# Side-chain replacements in a minibinder against a Nocardioides HNH protein

The target is an HNH endonuclease signature motif containing protein from Nocardioides.

Target sequence: TKVTIKPVIDLNTNLTTDSYVPSTAIAEQVDLRDRRCVFPFCTRTRTDRDHRIPYDTGGDTGGQTESTNIARLCRGHHRAKTFSTWTYDIPAPGVYVWHSPAGNTLLVDRTAEP

Starting minibinder: MSEDLEKFIKMIKKAKKAVKYLSKHSSKKELRKVPELFMDKVDDSLMEMISSGGYSEEIQEAYDNFLVFLQRIMQQ

A model of the two together, with the target as the first chain:
Amino acid sequence: TKVTIKPVIDLNTNLTTDSYVPSTAIAEQVDLRDRRCVFPFCTRTRTDRDHRIPYDTGGDTGGQTESTNIARLCRGHHRAKTFSTWTYDIPAPGVYVWHSPAGNTLLVDRTAEP
Amino acid sequence: MSEDLEKFIKMIKKAKKAVKYLSKHSSKKELRKVPELFMDKVDDSLMEMISSGGYSEEIQEAYDNFLVFLQRIMQQ
């Protein structure tokens, strides 16, 4: 029997890259962390990778490509966020705090998922 | 009221009624999954309206209120 040893991905380490496109390491980390769309109550597993704060090569007001600024959103919720004032924060791996256009706060906690 | 808004509100009303029924007849463990049962249909309608130009502030507000309703059910 062949034993395959896979590296442990540390969800607590913020990974970053200088480009718009996430590195393989960031993509693997985010895919493990976010098993499905992180929008409240969504169960869709086919997703884009969203820059929480939109990417800006100027660096002043824009987001960077890093673990704490990337999350999985299905195409529909990715578009809904783009065309509205929905925002979210990632205070810890698997925890997402969404701020709705009407000023409501919704918590998504994926840390207890089996 | 536009036809898109009327249709969306009617769908939300039906979903809310169903969620309330299931929340009363479900265990605490099952209750955690109740909101997810209805999100695909509501989200499909929302995405259709975004694509067709039928998405309005009123529809956005109704969607937002629906999510708040679901959160409140989950906190019981």

All structures and effects on binding described here come from computational prediction, not from laboratory measurement.

1. Q60Y with Y63H, in binder helix 3, makes predicted binding much weaker. Gln60 lies against target Pro101, whereas tyrosine only grazes Ala80, Phe83 and Ser84. His63 keeps the packing on target Phe39 but loses the hydrogen bond to His77, perhaps for lack of reach. The starting design remains the current lead.

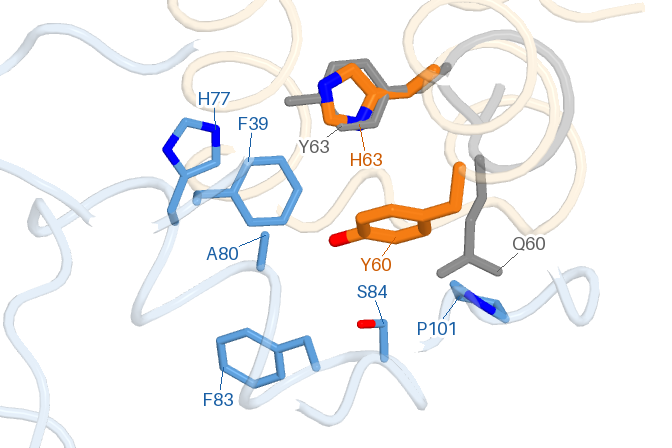
Q60Y and Y63H near target Phe39, His77, Phe83 and Pro101, with old side chains gray, new ones orange and target residues blue. Each close-up shows one of several predicted models, with close polar atoms joined by dashes; the discussion ignores those that don't recur across predictions.

2. With S51D in helix 2 and L67I in helix 3, predicted affinity stays about where it was. Asp51 turns a hydrogen bond to target Arg79 into a salt bridge, and Ile67 adds Pro40 to leucine's contacts with target Phe39, Phe41 and Trp86. Losses elsewhere, including binder Asp64's hydrogen bond to Ser100, may offset this. Neither replacement is kept.

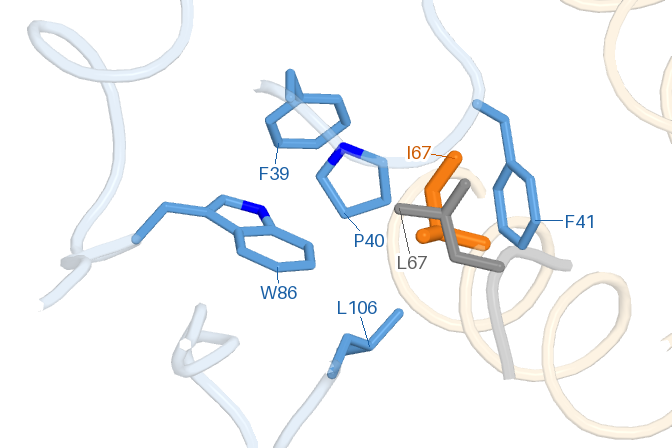
L67I among target Phe39, Pro40, Phe41 and Trp86.

3. Following D64N and Q71L in helix 3, predicted binding is sharply reduced. Asp64 hydrogen-bonds to target Ser100, Asn104 and the Ala102 backbone; asparagine bonds to Trp86 instead. Leucine cannot reproduce Gln71's hydrogen bonds to the backbone of target Thr105 and Leu107. Either loss could loosen the helix from this strand and loop, and the pair is dropped.

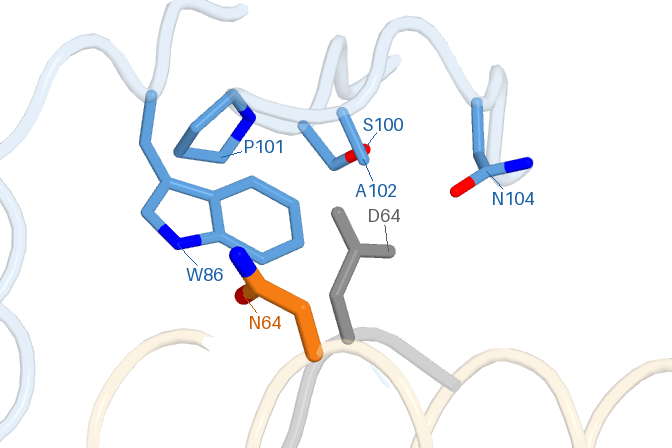
D64N beside target Trp86, Ser100, Ala102 and Asn104.

4. For V68I with Q71E, both in helix 3, the predicted verdict is a badly impaired binder. Ile68 extends valine's packing from target Asn104 to Leu106, but Glu71 loses glutamine's backbone hydrogen bonds. A carboxylate has no hydrogen to donate and suits hydrophobic neighbors poorly, so I suspect position 71. The current lead stands.

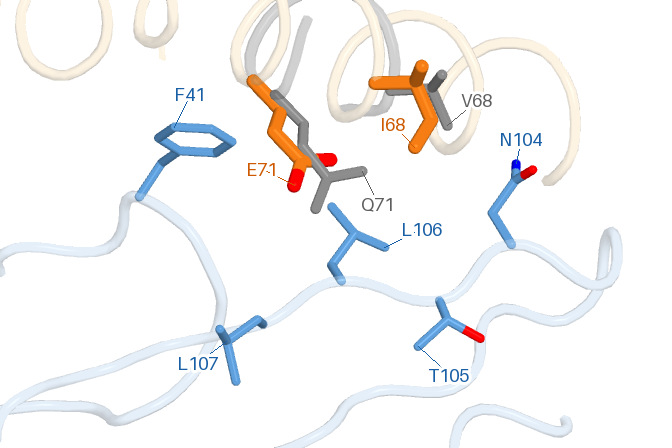
Q71E and V68I along target residues Asn104 to Leu107.

5. The variant with D44H in helix 2 and L67Q in helix 3 is modelled as a severely compromised binder. It cannot be placed reliably on the target, so its contacts are unknown. It gives up the acid paired with target Arg44 and makes the residue facing Phe39, Phe41 and Trp86 polar, either of which could be costly. Both are discarded.

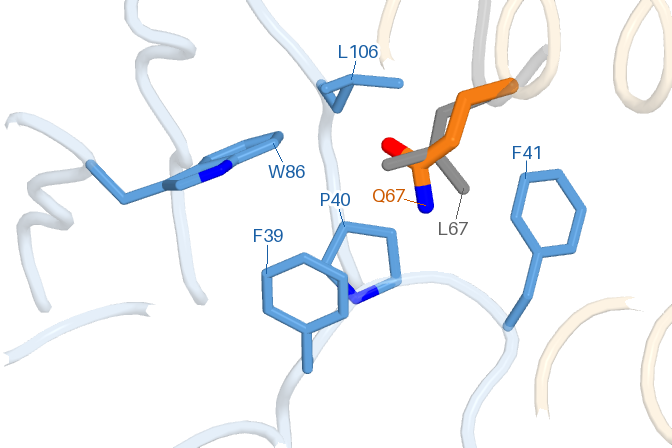
L67Q with target Phe39, Phe41 and Trp86.

6. Under M39H and M47L in helix 2, predicted affinity goes down. His39 retains methionine's packing on target Phe41 and adds hydrogen bonds to the Pro40 and Phe41 backbone, while Leu47 still rests on Gly76. The contacts do not explain the decline, and the current lead is unchanged.

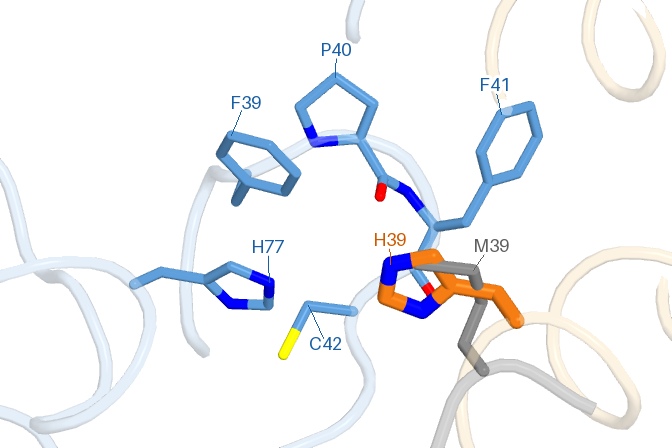
M39H beside target Pro40, Phe41 and Cys42.

7. D40T in helix 2, combined with L67I, makes predicted binding weaker. Threonine loses Asp40's salt bridge and backbone hydrogen bond to target Arg44, while Ile67 keeps its aromatic neighbors and reaches Leu106. Since L67I was tolerated in trial 2, Thr40 is the likelier cause. Neither is retained.

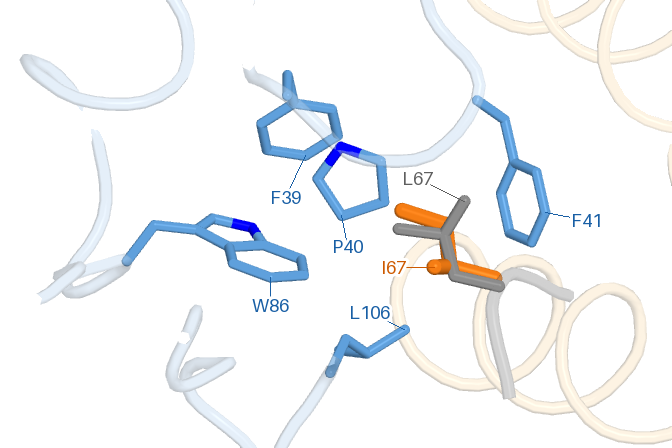
L67I against target Phe39, Phe41, Trp86 and Leu106.

8. With S51D and L67V, predicted affinity rises. Val67 keeps leucine's contacts with target Phe39, Phe41 and Trp86, while Asp51 gives up serine's bond to Arg79 and only brushes Arg75. This variant differs from trial 2 only in having valine for isoleucine, so the smaller side chain may let helix 3 seat better. It becomes the current lead.

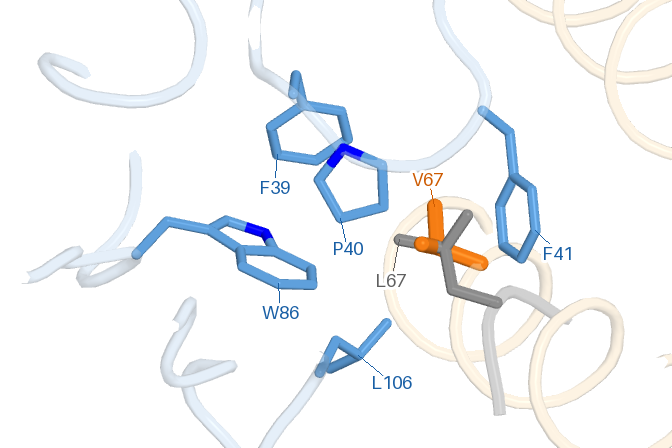
L67V facing target Phe39, Phe41 and Trp86.

9. Following E36S and D43N in helix 2, predicted binding is greatly reduced. Serine loses Glu36's salt bridge to target Arg36 and most of its packing on Phe41 and Thr43. Position 43 makes only marginal contact before and after. Both replacements remove negative charge near target arginines, a plausible cost, and both are dropped.

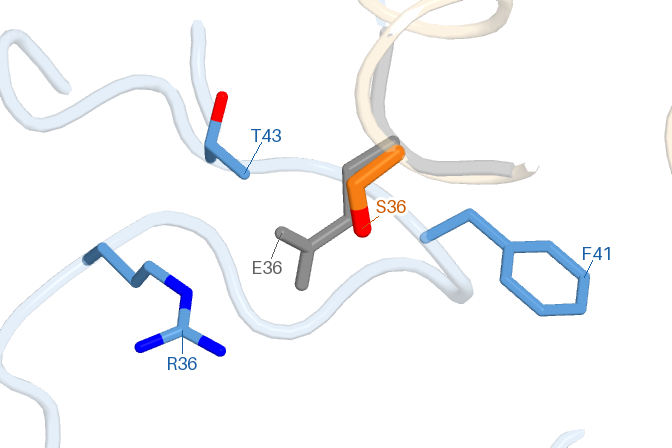
E36S near target Arg36, Phe41 and Thr43.

10. For D40W with D64I, the predicted verdict is a roughly equivalent binder. Trp40 loses the salt bridge to target Arg44 but keeps the backbone hydrogen bond and lies against Thr43 and Arg44. Ile64 packs on target Trp86 and Pro101 without aspartate's hydrogen bond to Trp86. Packing may compensate for the lost polar contacts, but the current lead stays.

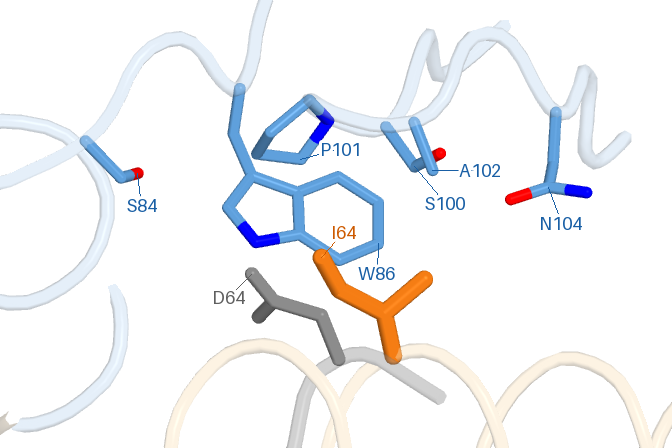
D64I beside target Trp86 and Pro101.

11. The E36V and D51N variant is modelled as a poorer binder. Val36 preserves the packing on target Phe41 and Thr43 but cannot pair with Arg36, and Asn51 loses an already faint contact with Arg75. This again suggests that helix 2 benefits from its acids, so neither is kept.

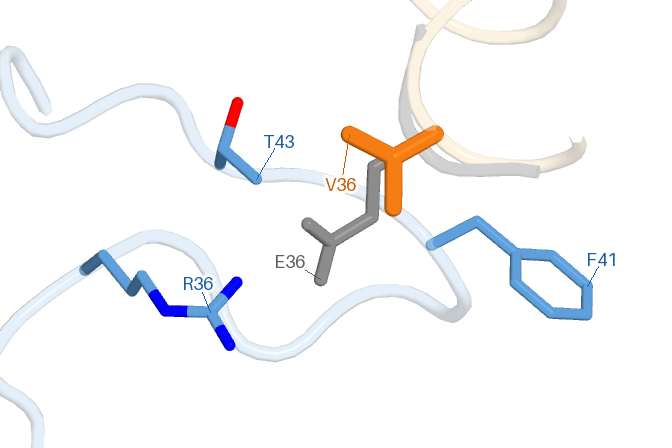
E36V near target Arg36, Phe41 and Thr43.

12. Under D64E and Q71Y, predicted affinity goes up. The longer Glu64 restores hydrogen bonds to target Ser100, Asn104 and the Ala102 backbone, which Asp64 no longer makes in the current lead. Tyr71 packs on target Phe41, Leu106 and Leu107 and bonds to the backbone of Leu107 instead of Thr105, combining a hydrophobic ring with a polar tip. Binder Asp51 also pairs with Arg79. The credit cannot be divided, and both replacements join the current lead.

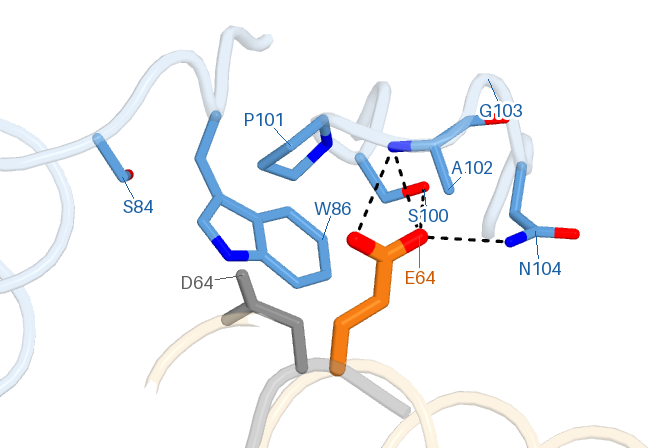
D64E near target Trp86, Ser100, Ala102 and Asn104.

13. M1L with Y63W makes predicted binding weaker. The binder's first residue has no lasting target contact in either form. Trp63 packs more widely, on target Phe39, His77, Ala80 and Trp86, but loses tyrosine's hydrogen bond to His77, as histidine did. That bond may matter more than extra bulk, and the pair is set aside.

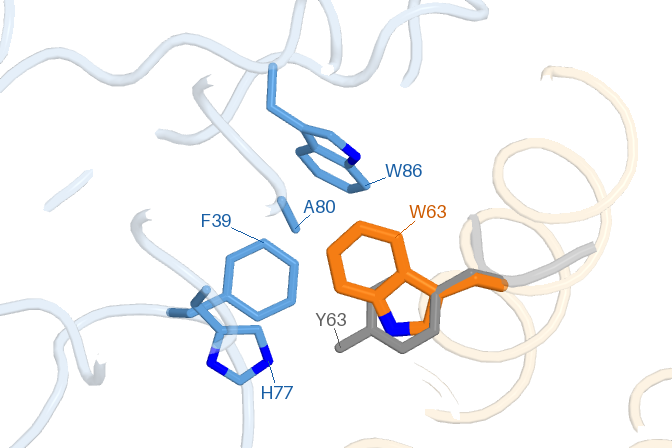
Y63W among target Phe39, His77, Ala80 and Trp86.

14. With K7E and M47E, predicted affinity is essentially unchanged. Position 7, in helix 1, stays clear of the target. Glu47 trades methionine's packing on target Arg75 for a salt bridge to Arg44 and still touches Gly76. Binder Asp40 and Asp44 already engage that arginine, so another acid may add little. Neither is adopted.

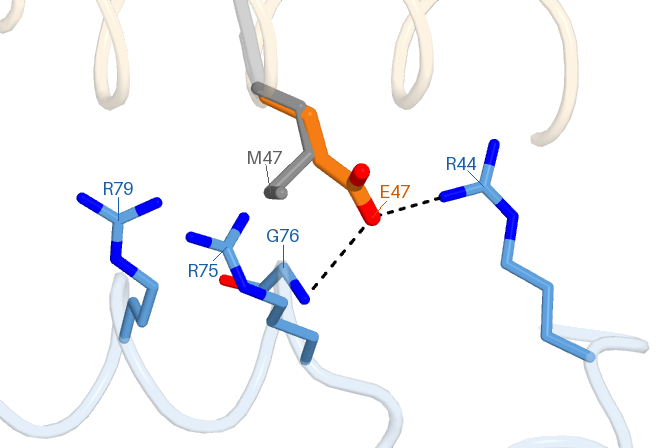
M47E near target Arg44, Arg75 and Gly76.

15. Following D40E and L70K, predicted binding is strongly reduced. Glu40 keeps the charge but loses aspartate's salt bridge and backbone hydrogen bond to target Arg44. Lys70, in helix 3, still touches target Phe41 but brings a charge where leucine was hydrophobic. Binder Glu36 also loses Arg36 and Phe41, suggesting a wider disturbance. The current lead holds.

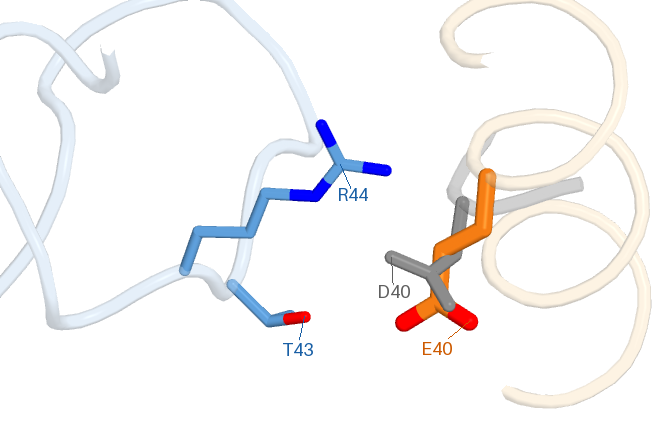
D40E beside target Thr43 and Arg44.

16. For R32Y with M39A, both in helix 2, the predicted verdict is a comparable binder. Position 32 makes no persistent target contact either way. Ala39 lets go of target Phe39 but still meets Phe41, which binder Val67 now also touches. Methionine's length seems dispensable, though neither replacement is carried forward.

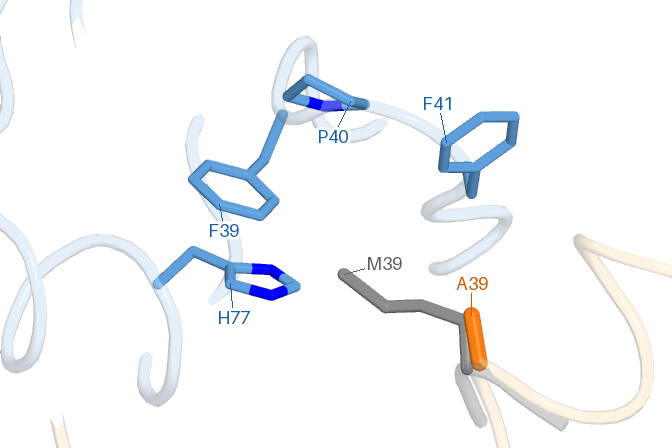
M39A near target Phe39 and Phe41.

17. The E36K and Q60A variant is modelled as a compromised binder. Lys36 puts a positive charge near target Arg36, losing the salt bridge and the Phe41 contact, and binder Asp40 loses its salt bridge to Arg44. Ala60 gives up glutamine's hydrogen bond to target Trp86 and packing on Pro101. The charge reversal is my main suspect, and both are dropped.

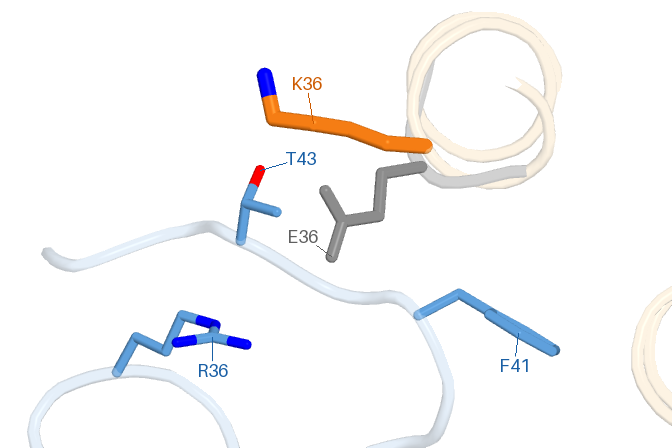
E36K near target Arg36, Phe41 and Thr43.

18. Under D44Y and Q60L, predicted affinity holds about steady. Tyr44 gives up the salt bridge to target Arg44, and Leu60 leaves target Trp86 and Pro101 for Phe83. Neither original contact looks indispensable, although new packing elsewhere, such as binder Val67 on Trp86, may mask a cost. The current lead is retained.

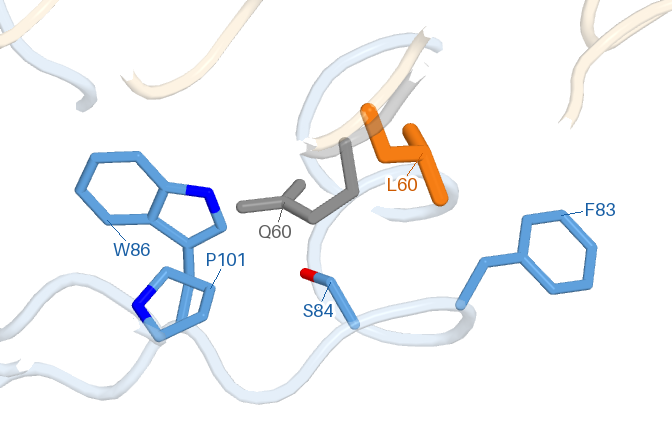
Q60L near target Phe83, Trp86 and Pro101.

The best design is that of trial 12, carrying S51D, D64E, L67V and Q71Y. It is predicted to bind far better than the start, with a confidently modelled interface.

Final sequence: MSEDLEKFIKMIKKAKKAVKYLSKHSSKKELRKVPELFMDKVDDSLMEMIDSGGYSEEIQEAYENFVVFLYRIMQQ

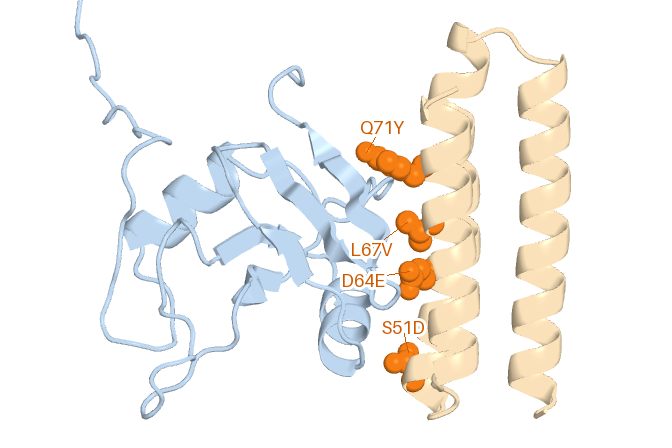
The final complex, with the target pale blue, the binder pale orange and side chains that differ from the start as orange spheres.

The predictions favor an acidic helix 2 facing the target's arginines: Glu36 for Arg36, Asp40 for Arg44 and Asp51 near Arg79. Every variant lacking Glu36 fares worse. Position 40 tolerates tryptophan in one pairing, but variants with threonine or glutamate, which lose hold of Arg44, decline. Binder positions 44, 47 and 60 seem more permissive, and alanine can serve at 39.

On helix 3, they favor a small hydrophobic Val67 and a nonpolar Leu70 against the patch around target Phe39 and Phe41. Polar contacts border this packing: Tyr63 to target His77, Glu64 to Ser100, Ala102 and Asn104, and Tyr71 to the Leu107 backbone. Since replacements were tested in pairs, individual roles remain inferences, but the modelling argues against removing the acid at 36, placing polar or charged groups at 67 or 70, and giving up the hydrogen-bonding side chains that fit at 63 and 71.